# Minibinder substitutions against the 24 kDa macrophage-induced major protein

The target was the bacterial 24 kDa macrophage-induced major protein.

Target sequence: MPRIQPLEPGAAKPKAAELLTAIQRQFGVVPNLFKTLAHAPSVLGGYLNFTKSLGAGKLSAALREQIALAVAGANRCGYCASAHTAIAKQAGLDTRELGRNLNGKSEDPHTQAVLTFVNSVVTSRGNVTDADLAQVRAAGVSDGEIVEIIANIAINIFTNYFNLVTGTEVDFPVVDVGQARAA

Starting binder sequence: SLSLPEMFFNIYFEFIAQRIRAAIRANPGMTDKDIRDLASKLFLKYIKPATDAMLDEMMEALHAD

Predicted starting complex, target first:
Amino acid sequence: MPRIQPLEPGAAKPKAAELLTAIQRQFGVVPNLFKTLAHAPSVLGGYLNFTKSLGAGKLSAALREQIALAVAGANRCGYCASAHTAIAKQAGLDTRELGRNLNGKSEDPHTQAVLTFVNSVVTSRGNVTDADLAQVRAAGVSDGEIVEIIANIAINIFTNYFNLVTGTEVDFPVVDVGQARAA
Amino acid sequence: SLSLPEMFFNIYFEFIAQRIRAAIRANPGMTDKDIRDLASKLFLKYIKPATDAMLDEMMEALHAD
Repeated sequence: MPRIQPLEPGAAKPKAAELLTAIQRQFGVVPNLFKTLAHAPSVLGGYLNFTKSLGAGKLSAALREQIALAVAGANRCGYCASAHTAIAKQAGLDTRELGRNLNGKSEDPHTQAVLTFVNSVVTSRGNVTDADLAQVRAAGVSDGEIVEIIANIAINIFTNYFNLVTGTEVDFPVVDVGQARAA
Repeated sequence: SLSLPEMFFNIYFEFIAQRIRAAIRANPGMTDKDIRDLASKLFLKYIKPATDAMLDEMMEALHAD
């Protein structure tokens, strides 16, 4: 049972209903994340705008999904892991590779360097070392791409924390992320 | 490349299959009618809106010619 009930377009106040209707037209469905975010329309709108801006950057759609999986795995967010796995599969990514990405690993050396940096950022809460930056730069990642990686980490932490706090019901094929250990 | 409605159609087809398998596992006494009724409800909730959106995209493309 979610801790915050998802809004249906017919039950939403005008501003929320407008956003949910636009999502319905664009996607064909409205995922529970958006229905739950719609309780605060400015937050939903801000999330959608930030996601759109990141989609216009240099990072490929595939790499953005792989970053999202690594962050979701690190934070044990089942909703986010399930959603990003489903989306990445439709983009043609191999299911075994997606399972690696969920654990911060990749078969591709360039992707691995990025996910190593992502893991460092998440575990240190941004307090990465000069060596951490040097290794991702050595893989050919530009400063602009590093900025985008950081932004993609942050937007995924937001949705991880949101879905974990609100108990959002998973409306994607389920992916198991395990349980956080007490120690 | 897939449009967003096409992508979500594929995703929700898999999701429905997973939900139905889980329901059968949890309720071994489900009849074929019970399974079909559940599948119909899930199809209307998740698949029909995606197919309606795909149809709308097709109609828009036809009018752009």

All structures here were predicted, and all outcomes were computed at their interfaces rather than measured.

## F8W

With F8W, in the binder's first helix, the design scored below the starting sequence, which remained the running best. F8 had rested against target F27, V29, P31 and F172, and tryptophan kept all of these except V29. Binder M7 also lost contact with target I87, and the backbone hydrogen bond between binder A50 and target G28 disappeared. The larger indole probably fitted this hydrophobic patch less well and shifted the binder.

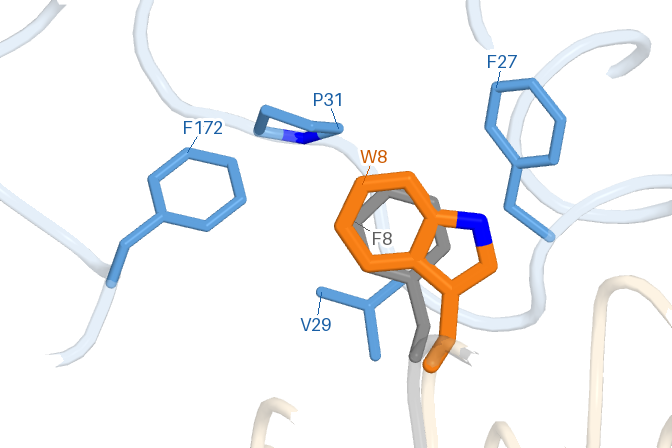
F8W is shown with the old side chain in gray, the new one in orange, and target F27, V29, P31 and F172 in blue. Only one of the repeated predictions is pictured each time, with dashes for its possible hydrogen bonds; some don't hold up in repeat predictions, and the text doesn't count them.

## F15A

F15A, further along the first helix, made the modelled interaction stronger, and this design became the running best. Phenylalanine had lain against target D171, F172 and P173, and alanine still reached the latter two. Binder Y12 gained a hydrogen bond to target D171, binder P5 met target G28, and binder F8 exchanged target P31 for I87. Binder M7 lost its contact with target I87, and binder N10 its hydrogen bond to target Q90. A small side chain may have let the helix settle more comfortably against the target loop.

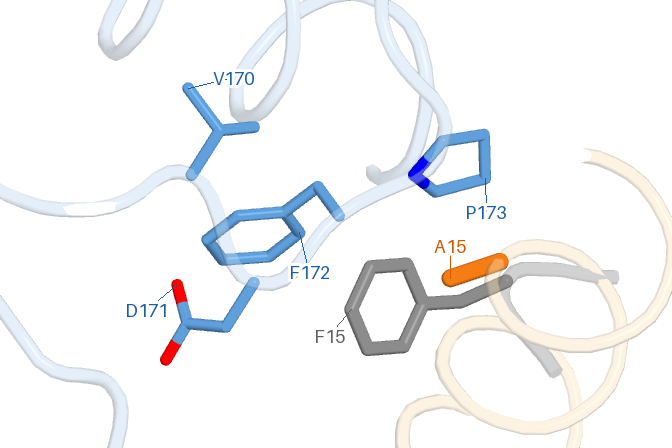
F15A is shown beside target V170, D171, F172 and P173.

## I35K

The design with I35K, in the binder's second helix, scored far below the running best and was dropped. Neither side chain had a stable contact with the target, yet other parts of the interface suffered. Binder R19 lost its hydrogen bond to the target F172 backbone, binder K45 its salt bridge to target E169, and binder Y46 its contact with target D171. I35 may have helped hold the binder's helices together, a job poorly suited to a charged lysine.

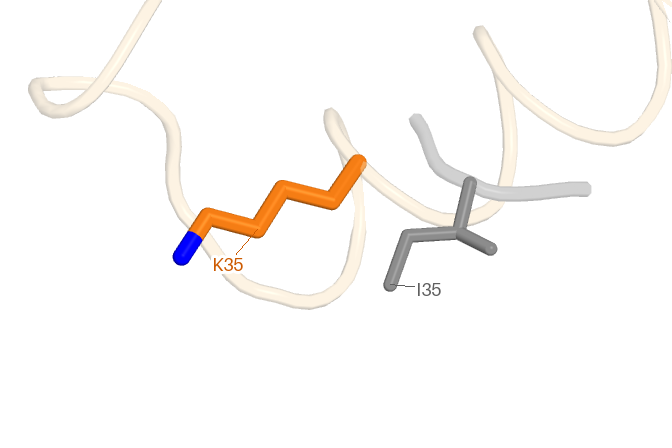
I35K is shown with no target residue near enough to draw.

## M54E

The modelled interaction became much stronger with M54E, in the binder's third helix, making F15A+M54E the running best. Position 54 made no consistent target contact before or after. Elsewhere, binder Y12 gained contact with target F172, and binder Y46 formed a hydrogen bond to target E169. Binder A53 parted from target Q24, and the salt bridge from binder E60 to target R25 broke. The benefit was presumably indirect, perhaps a shift in pose toward the target loop containing E169 and F172, but the contacts did not show how glutamate would cause it.

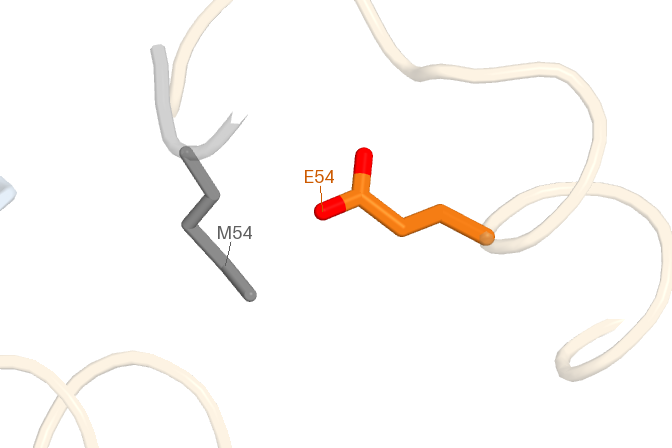
M54E is shown with the old binder laid onto the new pose and no target residue within drawing range.

## A22K

A22K, in the binder's first helix, scored about level with the running best and was not kept. Neither alanine nor lysine engaged the target consistently. The salt bridge between binder E14 and target K89 disappeared, which suggested that this charge pair was not essential.

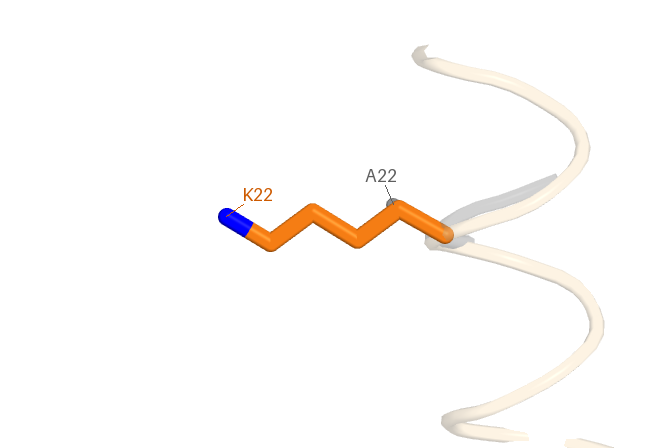
A22K is shown without target residues, as none lay close enough.

## K41R

Substituting K41R in the binder's second helix left the modelled interaction essentially unchanged, so K41 stayed. The exchange preserved a positive charge at a position with no lasting target contact, and no contacts changed elsewhere.

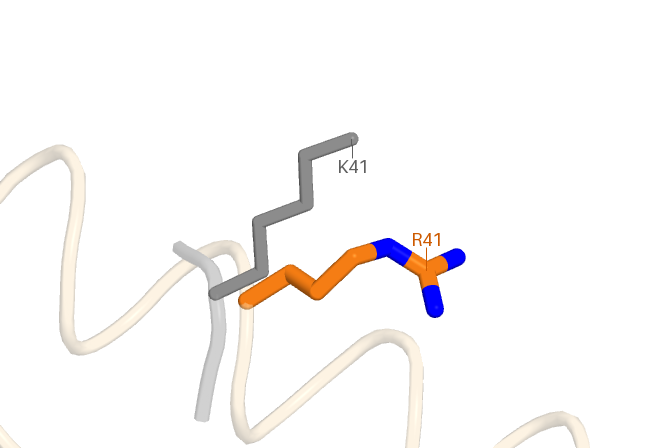
K41R is shown with no target residue close enough to include.

## K48R

K48R, in a binder loop, scored on a par with the running best and was not carried forward. Neither residue held a contact with the target. Binder R19 traded its hydrogen bond to the target F172 backbone for a salt bridge with target E169, while binder L4 lost touch with target Q26. These changes may have roughly cancelled.

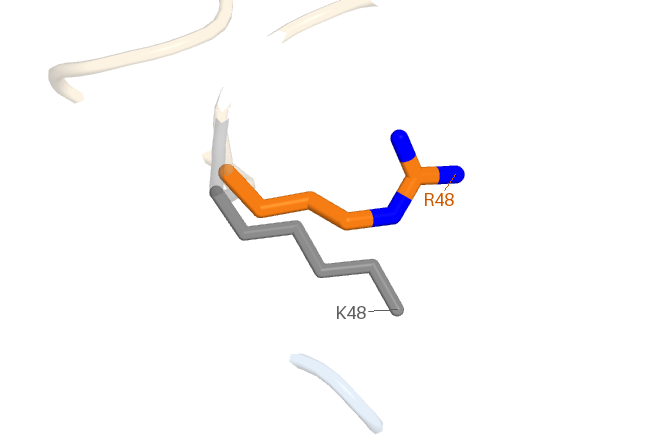
K48R is shown with the target too distant to be drawn.

## I11D

I11D, in the middle of the binder's first helix, made the modelled interaction far weaker and was discarded. Isoleucine had nestled between A86, I87 and Q90 of a target helix and F172 of the target loop. With aspartate, the prediction gave no reliable placement, so new contacts could not be described. The likely cause was the loss of a branched hydrophobic side chain, together with the cost of burying a negative charge in a largely nonpolar site.

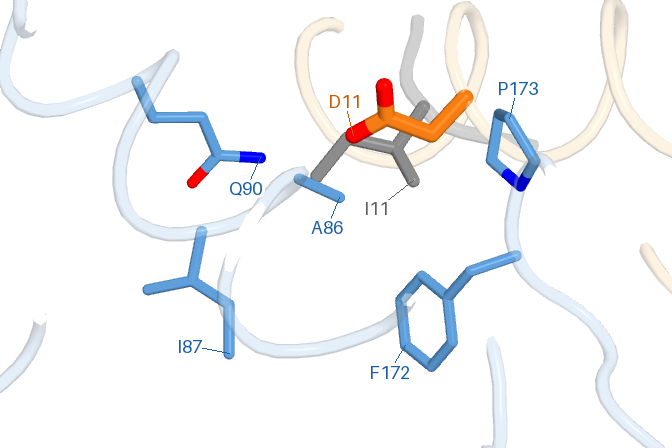
I11D is shown among target A86, I87, Q90, F172 and P173.

## Y46H

The Y46H design scored about the same as the running best, which kept its tyrosine. From the binder's second helix, Y46 had hydrogen-bonded to target E169 and leaned on target D171, whereas the shorter histidine only grazed target V29 and D171. Binder R19 again swapped its bond to the target F172 backbone for a salt bridge with target E169, possibly making up for the loss.

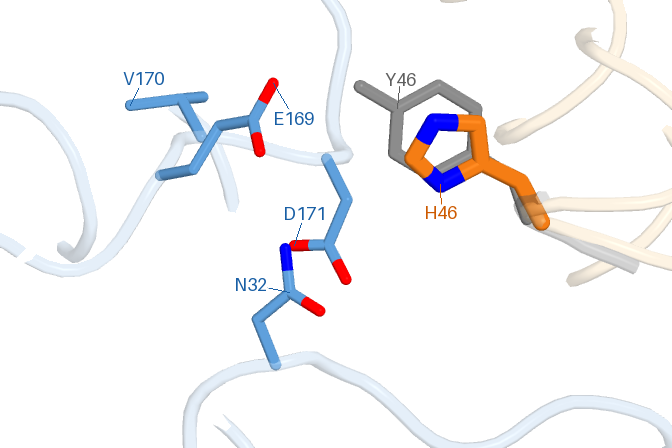
Y46H is shown near target N32, E169, V170 and D171.

## Y12M

Y12M, in the binder's first helix, made no clear difference to the modelled interaction and was not adopted. Methionine covered the same target residues as tyrosine, V29, D171 and F172, but lacked the hydrogen bond to D171. Packing therefore seemed to matter more here than that bond or the aromatic ring.

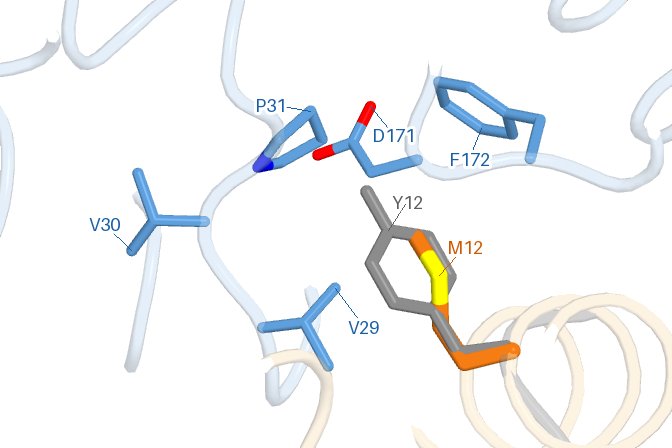
Y12M is shown against target V29, V30, P31, D171 and F172.

## N10Y

With N10Y, also in the first helix, the design scored roughly even with the running best and was set aside. Binder N10 only brushed target Q90 by this stage, and tyrosine did no more. The added ring apparently found no useful surface to cover.

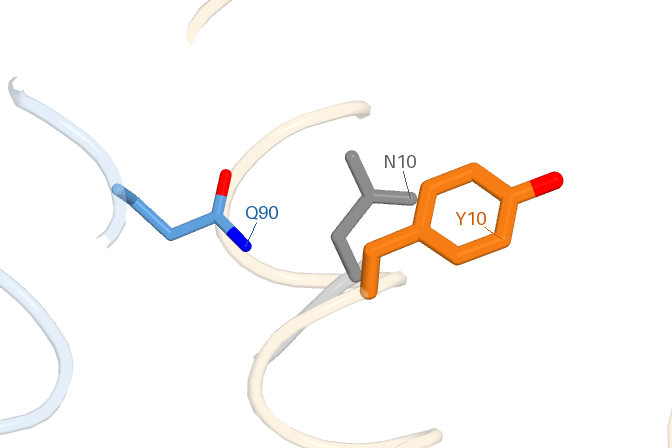
N10Y is shown next to target Q90.

## N10L

N10L left the modelled interaction much as it was, and N10 was retained. Like asparagine and tyrosine, leucine made only glancing contact with target Q90. Polar, aromatic and aliphatic side chains had all fared alike, as would be expected at the rim of an interface.

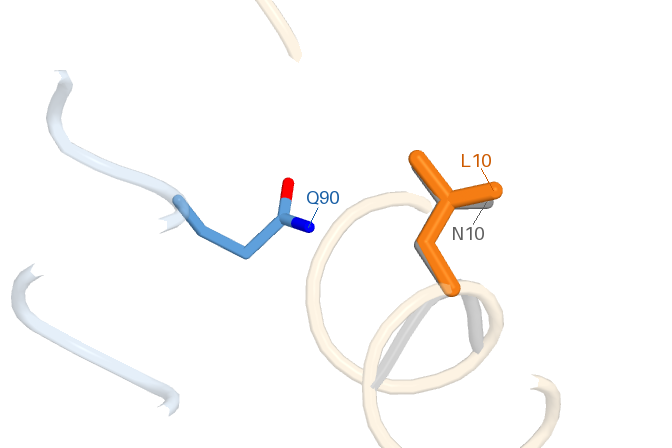
N10L is shown alongside target Q90.

## Q18Y

Q18Y, in the binder's first helix, scored below the running best and was rejected. Glutamine had lain along target P173 and V174 and hydrogen-bonded to the V174 backbone. Tyrosine kept only the packing against V174, and neighbouring binder R19 lost its bond to the target F172 backbone. The rigid ring probably could not place a polar group where the glutamine amide had been.

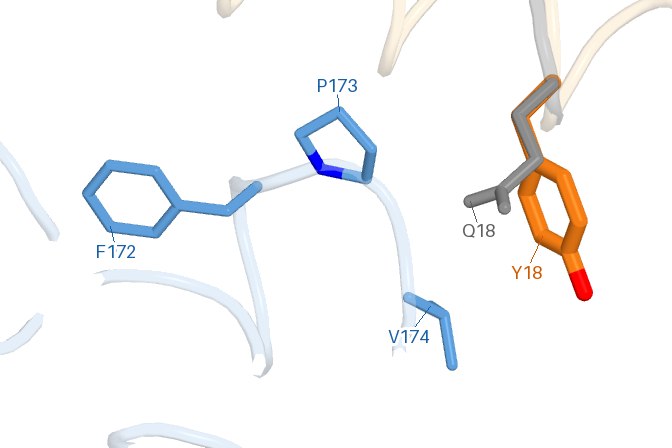
Q18Y is shown with target F172, P173 and V174.

## Q18V

Q18V weakened the modelled interaction, so the running best kept Q18. The short, nonpolar valine made no sustained target contact, and binder R19 again lost its bond to the target F172 backbone. Since both a larger and a smaller residue had scored lower, this site appeared to favor glutamine's combination of reach and hydrogen bonding.

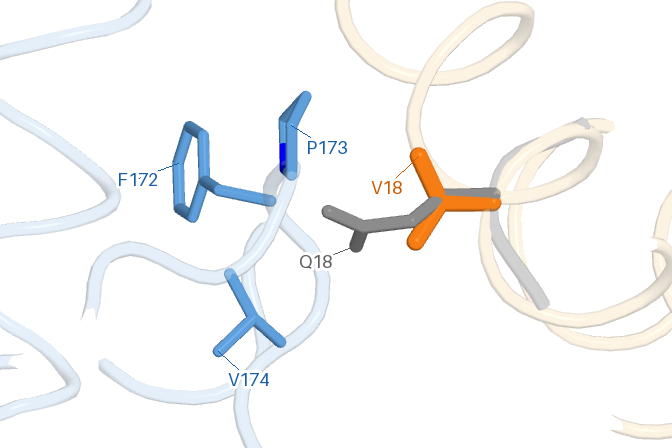
Q18V is shown near target F172, P173 and V174.

## L2M

L2M, in the loop at the binder's N terminus, scored about level with the running best and was not kept. Leucine and methionine each only skimmed target Q90, so exchanging one hydrophobic side chain for another probably had little to act on.

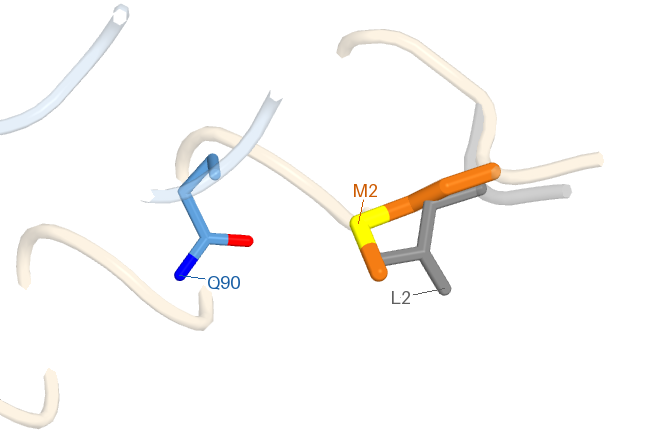
L2M is shown beside target Q90.

## R25K

The modelled interaction held steady with R25K, late in the binder's first helix, and R25 remained. Both side chains were positively charged, and neither formed a persistent contact with the target.

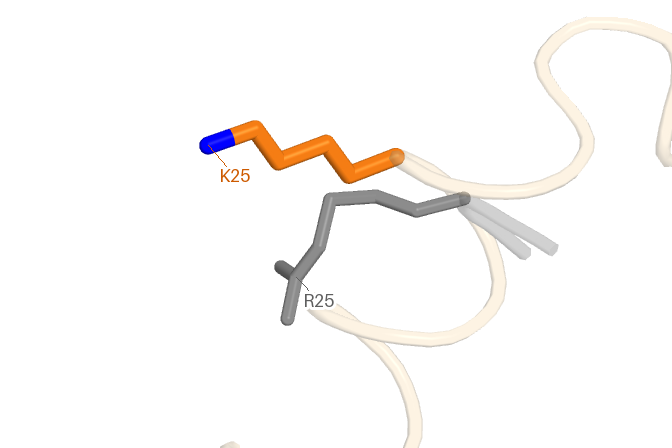
R25K is shown with no target residue in drawing range.

## F15A+M54E and what the target favored

The best design overall carried F15A+M54E. It scored far above the starting design, and its interface was predicted with confidence.

Final binder sequence: SLSLPEMFFNIYFEAIAQRIRAAIRANPGMTDKDIRDLASKLFLKYIKPATDAELDEMMEALHAD

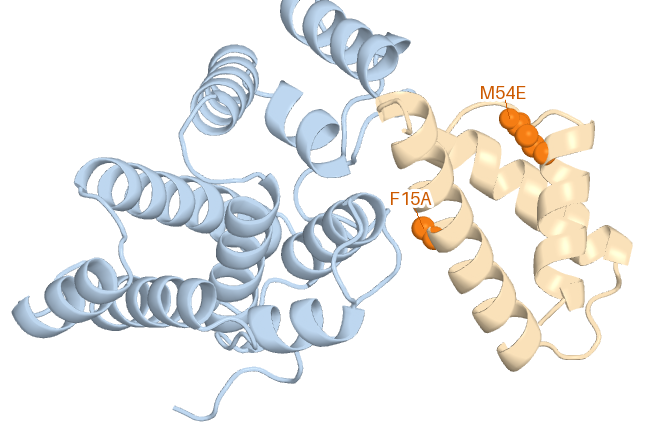
The final complex is shown with the target in pale blue, the binder in pale orange, and the side chains changed by F15A+M54E as orange spheres.

The predictions favored a hydrophobic face on the binder's first helix. Binder L4 and P5 met target F27, binder F8 lay among target F27, V29, I87 and F172, and binder I11 bridged target A86, I87 and Q90 to F172. Size appeared to matter: phenylalanine outscored tryptophan at position 8, and alanine outscored phenylalanine at position 15, opposite target F172 and P173. Position 12 accepted either tyrosine or methionine against target V29, D171 and F172.

Among polar contacts, the predictions most clearly favored binder Q18, bonded to the target V174 backbone, with binder R19 beside it reaching the backbone of target V170 and F172. Binder K45 paired with target E169 but was never substituted. The bonds from binder E14 to target K89 and from binder Y46 to target E169 could each be lost with little predicted cost.

Away from the interface, the predictions preferred glutamate to methionine at binder position 54 and isoleucine to lysine at 35. The substitutions tried at binder positions 2, 10, 22, 25, 41 and 48 made little difference. The changes to avoid, by these predictions, were a charge in place of I11 or I35, extra bulk at positions 8 or 15, and replacements for Q18 that gave up its hydrogen bond to the target backbone.